# Nanobody substitutions against a DUF4258 domain-containing protein

The starting design was a 118-residue nanobody (VHH), modelled against helices, strands and loops of a DUF4258 domain-containing protein from Candidatus Woesebacteria.

Target sequence, possibly a single domain: MERNYGGVIWTNHALERLNQRNITQRDAWATFQHPDQSRYAKTKGTWIFYKTYGNEKYEVVGKKNERGEWIIMTVWSRPVYGEERKAVVHVPFWLKILRKIFGVR

Starting design: QVKLEESGGGLVQAGGSLRLSCAASGSTLSIYDMGWFRQAPGKEREFVADINPDTGSTYYADSVKGRFTIYRDNYKNTVYLQMNSLKPEDTAVYYCNAFDVSDANYYWGQGTQVTVSS

Predicted structure:
Amino acid sequence: MERNYGGVIWTNHALERLNQRNITQRDAWATFQHPDQSRYAKTKGTWIFYKTYGNEKYEVVGKKNERGEWIIMTVWSRPVYGEERKAVVHVPFWLKILRKIFGVR
Amino acid sequence: QVKLEESGGGLVQAGGSLRLSCAASGSTLSIYDMGWFRQAPGKEREFVADINPDTGSTYYADSVKGRFTIYRDNYKNTVYLQMNSLKPEDTAVYYCNAFDVSDANYYWGQGTQVTVSS
């Protein structure tokens, strides 16, 4: 796991949290970049990004520094049940079509 | 800026229980990633449990799941670690930790000794 990944900076705390929870840096980055929901925590000056992957909901906390660079401060995960669950998505529909047409695997 | 004071450690027989307390002062604990870590002699410090400041969601190391419970009392500005079914392997100094998401600073308590006899 890298301190600079996906165009953003990662704190050592965030990287330790990924390791402890067996969350890939790619999935945490995707939560930041393509969240299901986001909110601003005014008292902390941070943004919180949420994304559900199957039975788990990821929470990625980010903040901009004085240079306008994003820093991933911490990461959380929790199990989700019922309507919060999302199906595991393996391949986008358009990519399946593309693979079939061009024979790319 | 936040100060953390652990208490509740001691000597206990295997199978027993202890509750650790981490009282926070100088700031409200609701703005920090709060957690417990432990360090046995000659070993590296290891993660035990943490609690989300916003949602109250908890996460545990595999070695303590089902035996330990982290929880907080915002009224008392205190985080607790309830330790049940204690084993000799749980013998360590237990540290309370606060991570400030606004500036990436860590704050540590001085630790409390837990000793589990067989």

All structures and binding outcomes here were computed predictions, not measurements. Residues are numbered sequentially along each chain, without an antibody numbering scheme.

In CDR1, binder Asp33 formed a salt bridge with target Arg17 and hydrogen bonds with His13 and Thr74. In CDR2, Asp50 paired with target Arg17 and Arg21, Asp54 paired with target Arg39 and Lys44, and Asn52 hydrogen-bonded to target Glu59. Binder Asp33, Asp50, Asn52 and Pro53 gathered around target Trp76, while binder Phe47 and Tyr59 lay against target Gln20. CDR3 reached target His13, Lys44, Lys63 and Thr74. This design was the first baseline, meaning the best design so far, on which each trial was built.

Trial 1. The p.Pro53Leu variant, altered in CDR2, seemed in the model to bind more strongly than the baseline. Proline had rested on target Trp76, whereas leucine found no stable contact. Elsewhere, binder Asp54 lost its salt bridge to target Lys44, but the Leu29 backbone gained a hydrogen bond to that lysine, and binder Tyr32 settled against target Lys44 and Val61. Removing the rigid proline may have let the loops seat differently. The substitution was kept.

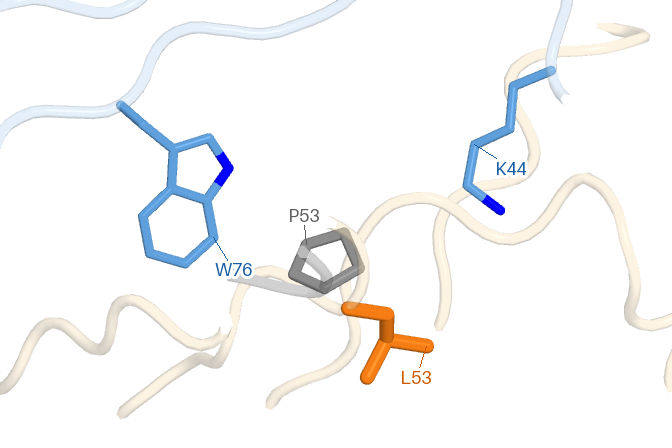
Binder p.Pro53Leu with target Lys44 and Trp76, showing the old side chain in gray, the new in orange and target residues in blue. The close-ups each come from a single predicted structure, whose polar contacts are dashed; the text follows the consensus of the predictions, so the two can differ.

Trial 2. Taken alone, p.Ser30Leu in CDR1 was predicted to bind less tightly than the baseline. Serine had only grazed target Lys44, and leucine pressed against it. The added contact did not explain the loss, though a bulky hydrophobic group may have been a poor neighbour for this charged loop residue. Ser30 stayed.

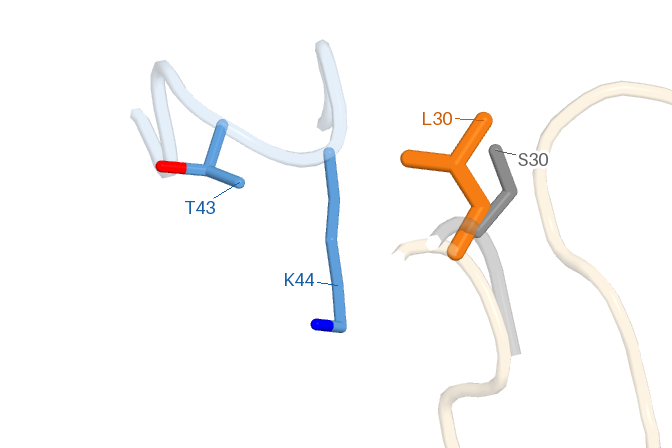
Binder p.Ser30Leu with target Thr43 and Lys44.

Trial 3. Against the target, the p.Ala104Ile form was computed to perform on a par with the baseline. This CDR3 alanine had lightly brushed target Thr11 and Met73, and the larger isoleucine made fuller contact with both. The extra nonpolar surface brought no evident benefit and was not carried forward.

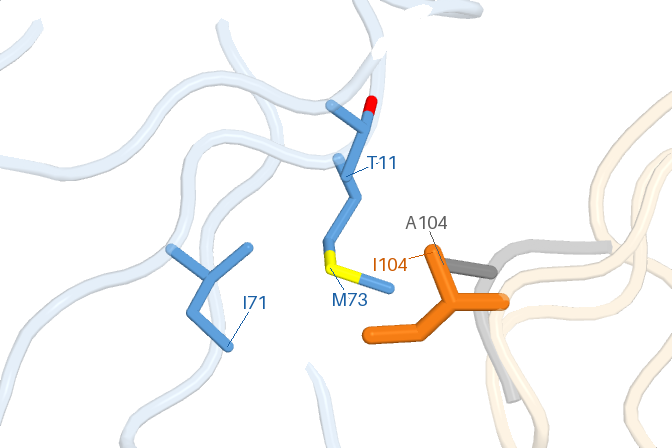
Binder p.Ala104Ile with target Thr11, Ile71 and Met73, the old binder overlaid on the new pose.

Trial 4. Once p.Tyr59Arg was introduced in CDR2, predicted binding became far weaker. Tyrosine had lain against target Arg21, but the variant could not be placed reliably, so its contacts were unknown. Bringing a positive charge toward target Arg21 and Arg17 while removing an aromatic ring was a plausible cause. Tyr59 stayed.

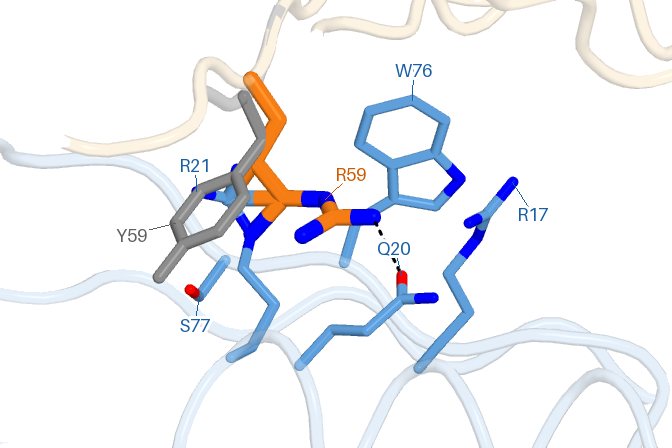
Binder p.Tyr59Arg with target Arg17, Gln20, Arg21 and Trp76.

Trial 5. The p.Val101Ala variant appeared in the model to bind less strongly than the baseline. In CDR3, valine had nestled against target Lys44, Thr46 and Met73, with its backbone hydrogen-bonded to Lys63. Alanine made only glancing contacts. Binder Asp33 also lost hydrogen bonds to target Thr74 and Trp76, although binder Ser57 gained one to target Glu59. Valine's branched side chain probably helped seat the loop, and it was retained.

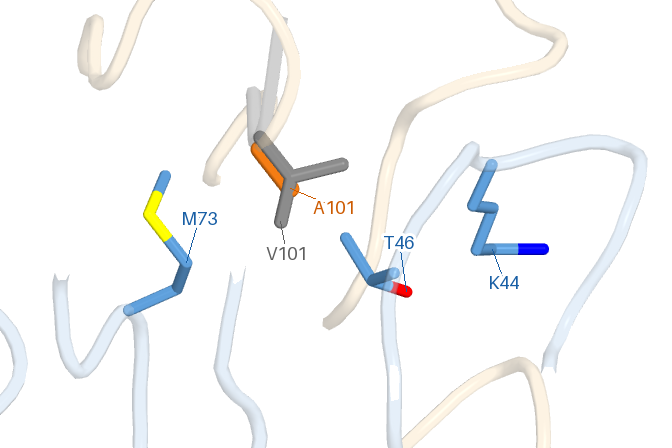
Binder p.Val101Ala with target Lys44, Thr46 and Met73.

Trial 6. On its own, p.Asp33Glu in CDR1 was predicted to bind more tightly than the baseline. Glutamate preserved the salt bridge to target Arg17 and the hydrogen bonds to His13, Thr74 and Trp76, and it now fitted closely against His13 and Thr74 as well as Trp76. The extra methylene apparently filled the site better while supplying the same charge. Glu33 joined the baseline.

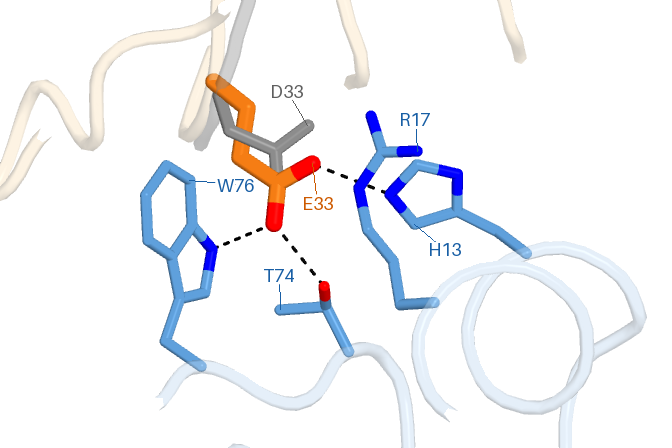
Binder p.Asp33Glu with target His13, Arg17, Thr74 and Trp76.

Trial 7. The p.Ala104Gly form performed about as well as the baseline in the prediction. Removing the CDR3 methyl group ended a faint contact with target Thr11 and left one with Met73. Together with the isoleucine result, this suggested that size mattered little here. Ala104 stayed.

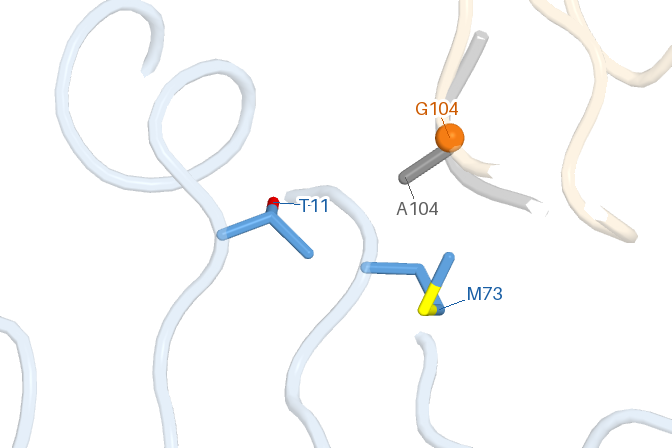
Binder p.Ala104Gly with target Thr11 and Met73.

Trial 8. With p.Thr55Ser in CDR2, the nanobody became a tighter predicted binder. Threonine had skimmed target Arg39, Tyr50 and Glu59, while serine skimmed only Glu59. The gains appeared at binder Tyr32, which now leaned on target Ile48 and hydrogen-bonded to Glu59. Dropping the methyl group may have made room for that arrangement. Ser55 was carried forward.

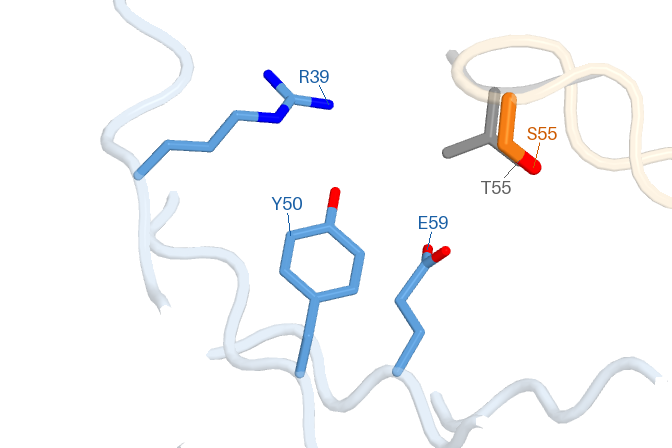
Binder p.Thr55Ser with target Arg39, Tyr50 and Glu59.

Trial 9. Repeated with Ser55 in place, p.Ala104Gly seemed in the model to bind about as strongly as the baseline. Alanine's slight contacts with target Thr11 and Met73 again dwindled to Met73 alone. The CDR2 change had apparently not made this position more important, and alanine remained.

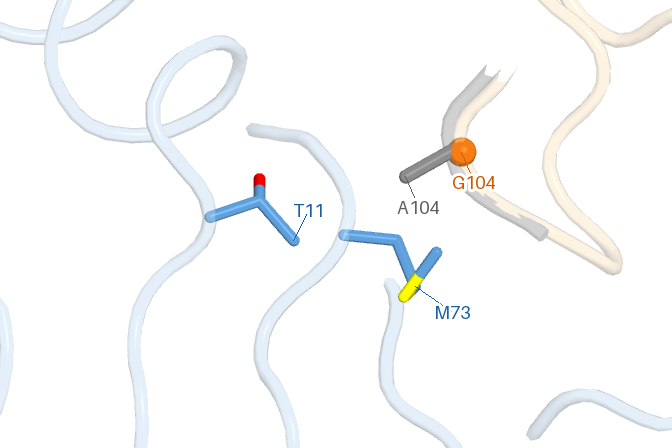
Binder p.Ala104Gly with target Thr11 and Met73.

Trial 10. Taken as a pair, p.Ser30Gly in CDR1 and p.Asp103Ser in CDR3 were predicted to give tighter binding than the baseline. Before and after, position 30 only brushed target Lys44, and position 103 only brushed target Met73. Binder Ser102, however, gained a hydrogen bond to the backbone of target Lys44. Glycine's flexibility or the removal of a charge could have helped the loops adjust, but neither substitution was tested separately. Both were kept.

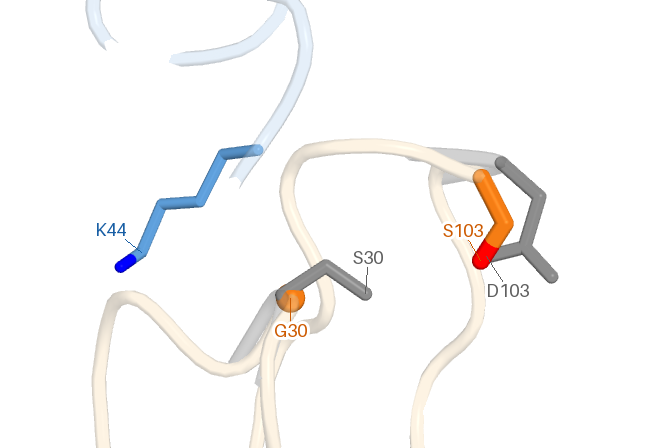
Binder p.Ser30Gly and p.Asp103Ser with target Lys44.

Trial 11. Against the target, the p.Asn52Phe form was computed to perform worse than the baseline. The new CDR2 ring lay against target Glu59, Val61 and Trp76 but could not replace asparagine's hydrogen bond to Glu59. Binder Tyr32 also lost its bond to that glutamate and gained one to target Thr46, amid other shifts in packing. Covering a carboxylate while removing its polar partners probably cost more than the ring contributed. Asn52 stayed.

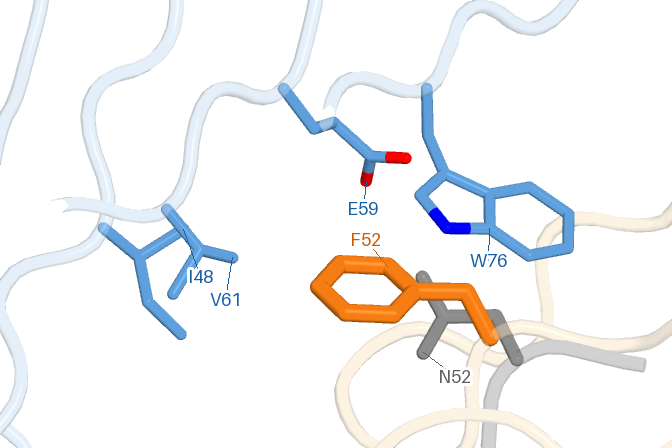
Binder p.Asn52Phe with target Ile48, Glu59, Val61 and Trp76.

Trial 12. Once p.Leu29Pro was introduced in CDR1, predicted binding became neither tighter nor weaker. Leucine's contact with target Thr43 disappeared, but the hydrogen bond from the binder backbone to target Lys44 survived. The backbone may therefore have mattered more than the leucine's packing. The baseline was unchanged.

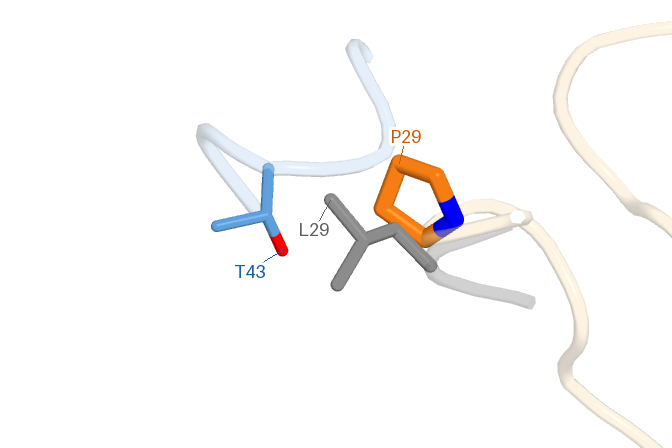
Binder p.Leu29Pro with target Thr43.

Trial 13. The p.Glu33Phe variant appeared in the model to bind far less strongly than the baseline. Phenylalanine touched target His13, Arg17 and Trp76, but glutamate's salt bridge and hydrogen bonds were gone. Binder Tyr59 also lost its hold on target Gln20. New contacts from binder Ser57 and Phe99 did not compensate, suggesting that this polar site needed a carboxylate more than bulk. Glu33 was retained.

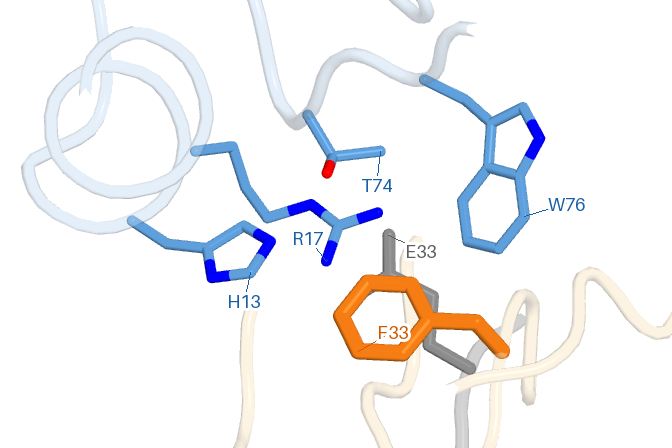
Binder p.Glu33Phe with target His13, Arg17, Thr74 and Trp76.

Trial 14. Taken alone, p.Ile51Thr in CDR2 was predicted to bind about as tightly as the baseline. Both side chains made only marginal contact with target Trp76, which may explain why a smaller, more polar residue made little difference. The substitution was not kept.

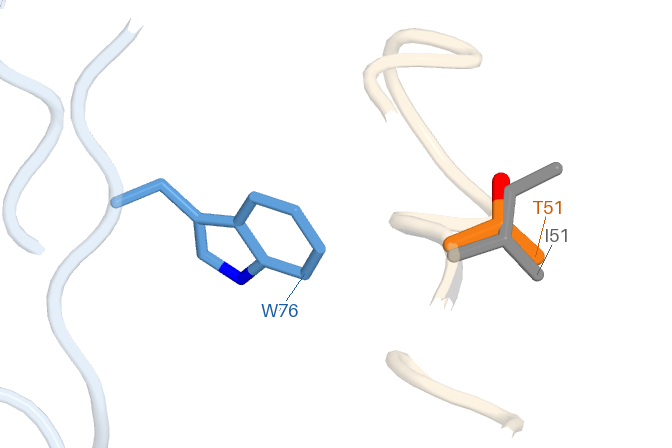
Binder p.Ile51Thr with target Trp76.

Trial 15. The p.Asp50Pro form performed worse than the baseline in the prediction. Proline sat against target Arg17 and Trp76, and binder Glu33 gained packing against target His13, but aspartate's salt bridges to target Arg17 and Arg21 were lost. The missing charge was the likeliest cause, although proline may also have strained the start of CDR2. Asp50 stayed.

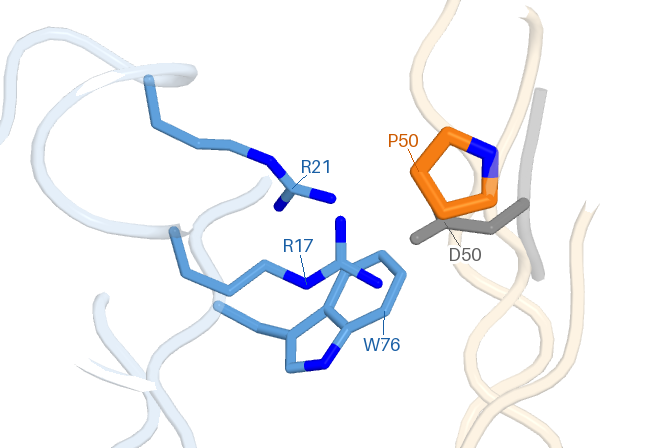
Binder p.Asp50Pro with target Arg17, Arg21 and Trp76.

Trial 16. With p.Ser57Phe in CDR2, modelled binding was essentially unchanged from the baseline. Serine had rested against target Trp76, whereas phenylalanine lay against target Arg78. An aromatic ring can pair well with arginine, but here it apparently just traded one contact for another. Ser57 remained.

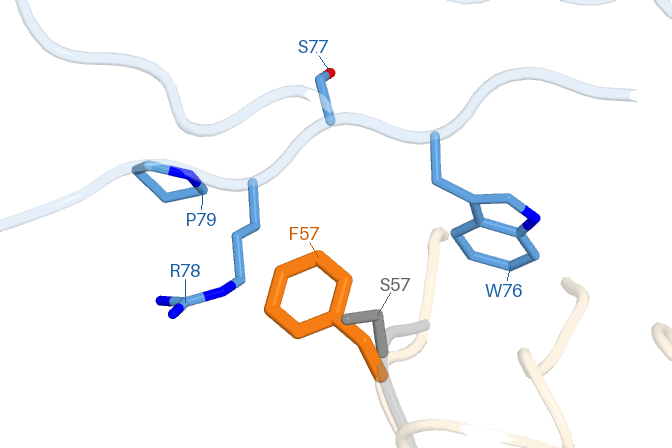
Binder p.Ser57Phe with target Trp76, Ser77, Arg78 and Pro79.

Trial 17. The variant combining p.Leu29Phe and p.Glu33Asp in CDR1 seemed in the model to bind far less strongly than the baseline. Phe29 kept the backbone hydrogen bond to target Lys44 but lost the contact with Thr43. Asp33 kept glutamate's polar partners but no longer fitted snugly against target Thr74, which binder Phe99 now touched. These modest changes did not explain so large a drop, and this trial alone could not apportion it. Neither substitution was kept.

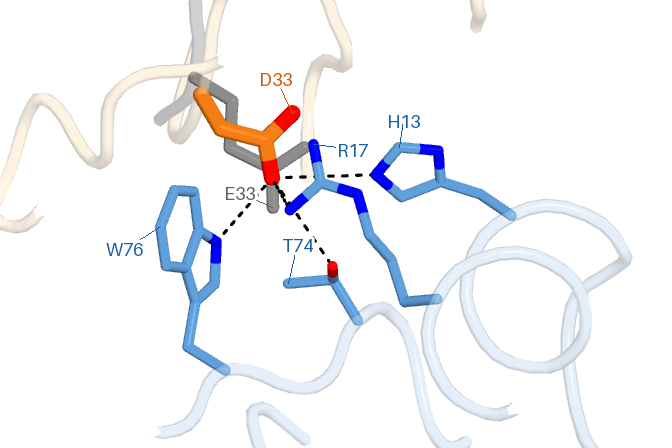
Binder p.Glu33Asp with target His13, Arg17, Thr74 and Trp76.

Trial 18. Taken alone, p.Glu33Asp was predicted to bind less tightly than the baseline. The salt bridge and hydrogen bonds persisted, but the shorter side chain lost its packing against target Thr74, and binder Tyr59 lost its packing against target Gln20. This agreed with trial 6. The decline was smaller than in trial 17, suggesting that Phe29 had added a penalty, at least alongside Asp33. Glu33 stayed.

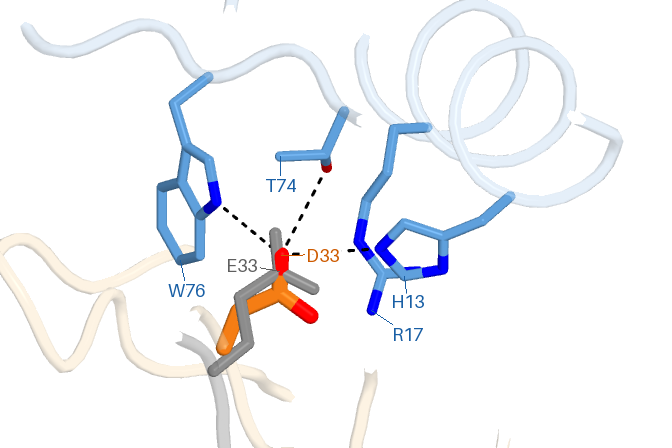
Binder p.Glu33Asp with target His13, Arg17, Thr74 and Trp76.

Trial 19. Against the target, the p.Tyr59Phe form was computed to perform on a par with the baseline. Removing the hydroxyl ended a hydrogen bond to the backbone of target Gln20, but the ring still lay against Gln20 and Arg21. Read alongside the arginine variant, this pointed to the ring as the useful feature. Tyr59 was retained.

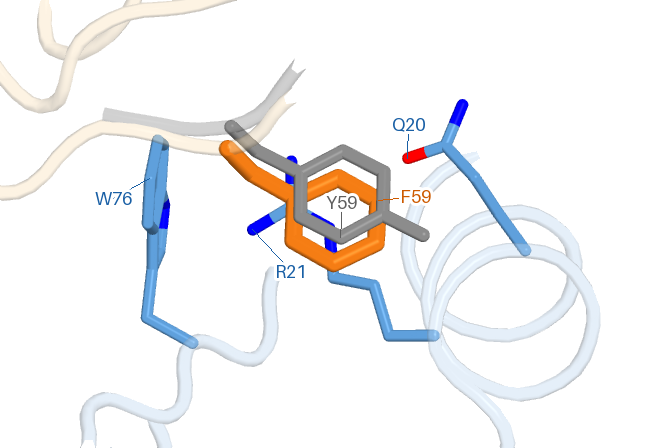
Binder p.Tyr59Phe with target Gln20, Arg21 and Trp76.

The best design overall was the baseline set in trial 10, carrying p.Ser30Gly, p.Asp33Glu, p.Pro53Leu, p.Thr55Ser and p.Asp103Ser. It was predicted to bind far better than the starting design, and its interface was modelled with confidence.

Final design: QVKLEESGGGLVQAGGSLRLSCAASGSTLGIYEMGWFRQAPGKEREFVADINLDSGSTYYADSVKGRFTIYRDNYKNTVYLQMNSLKPEDTAVYYCNAFDVSSANYYWGQGTQVTVSS

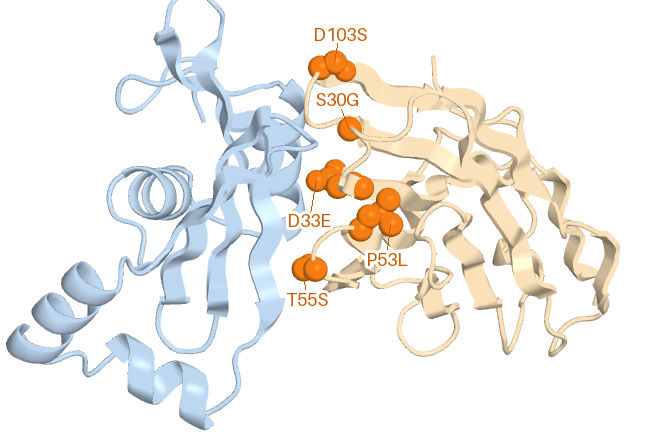
The whole final complex, with the target in pale blue, the binder in pale orange and side chains that differ from the start as orange spheres.

For this target, the predictions favored acidic binder residues facing the helical arginines. At position 33, glutamate outperformed aspartate, probably because it packed better while still engaging target His13, Arg17, Thr74 and Trp76. Aspartate at 50 paired with target Arg17 and Arg21. The predictions also favored a hydrogen-bonding asparagine at 52 facing target Glu59, an aromatic ring at 59 against target Gln20 and Arg21, and valine's nonpolar bulk at 101 against target Lys44, Thr46, Val61 and Met73. Binder Tyr32 made broad contact too, though it was never substituted.

Around that core, the models preferred leucine to proline at 53, serine to threonine at 55, and Gly30 together with Ser103. Each of these gains came with new contacts made by other residues. The single substitutions tried at 29, 51, 57 and 104 made little difference. The predictions argued against removing either core acid, placing arginine at 59, shrinking Val101, or introducing hydrophobic bulk at 30 or 52.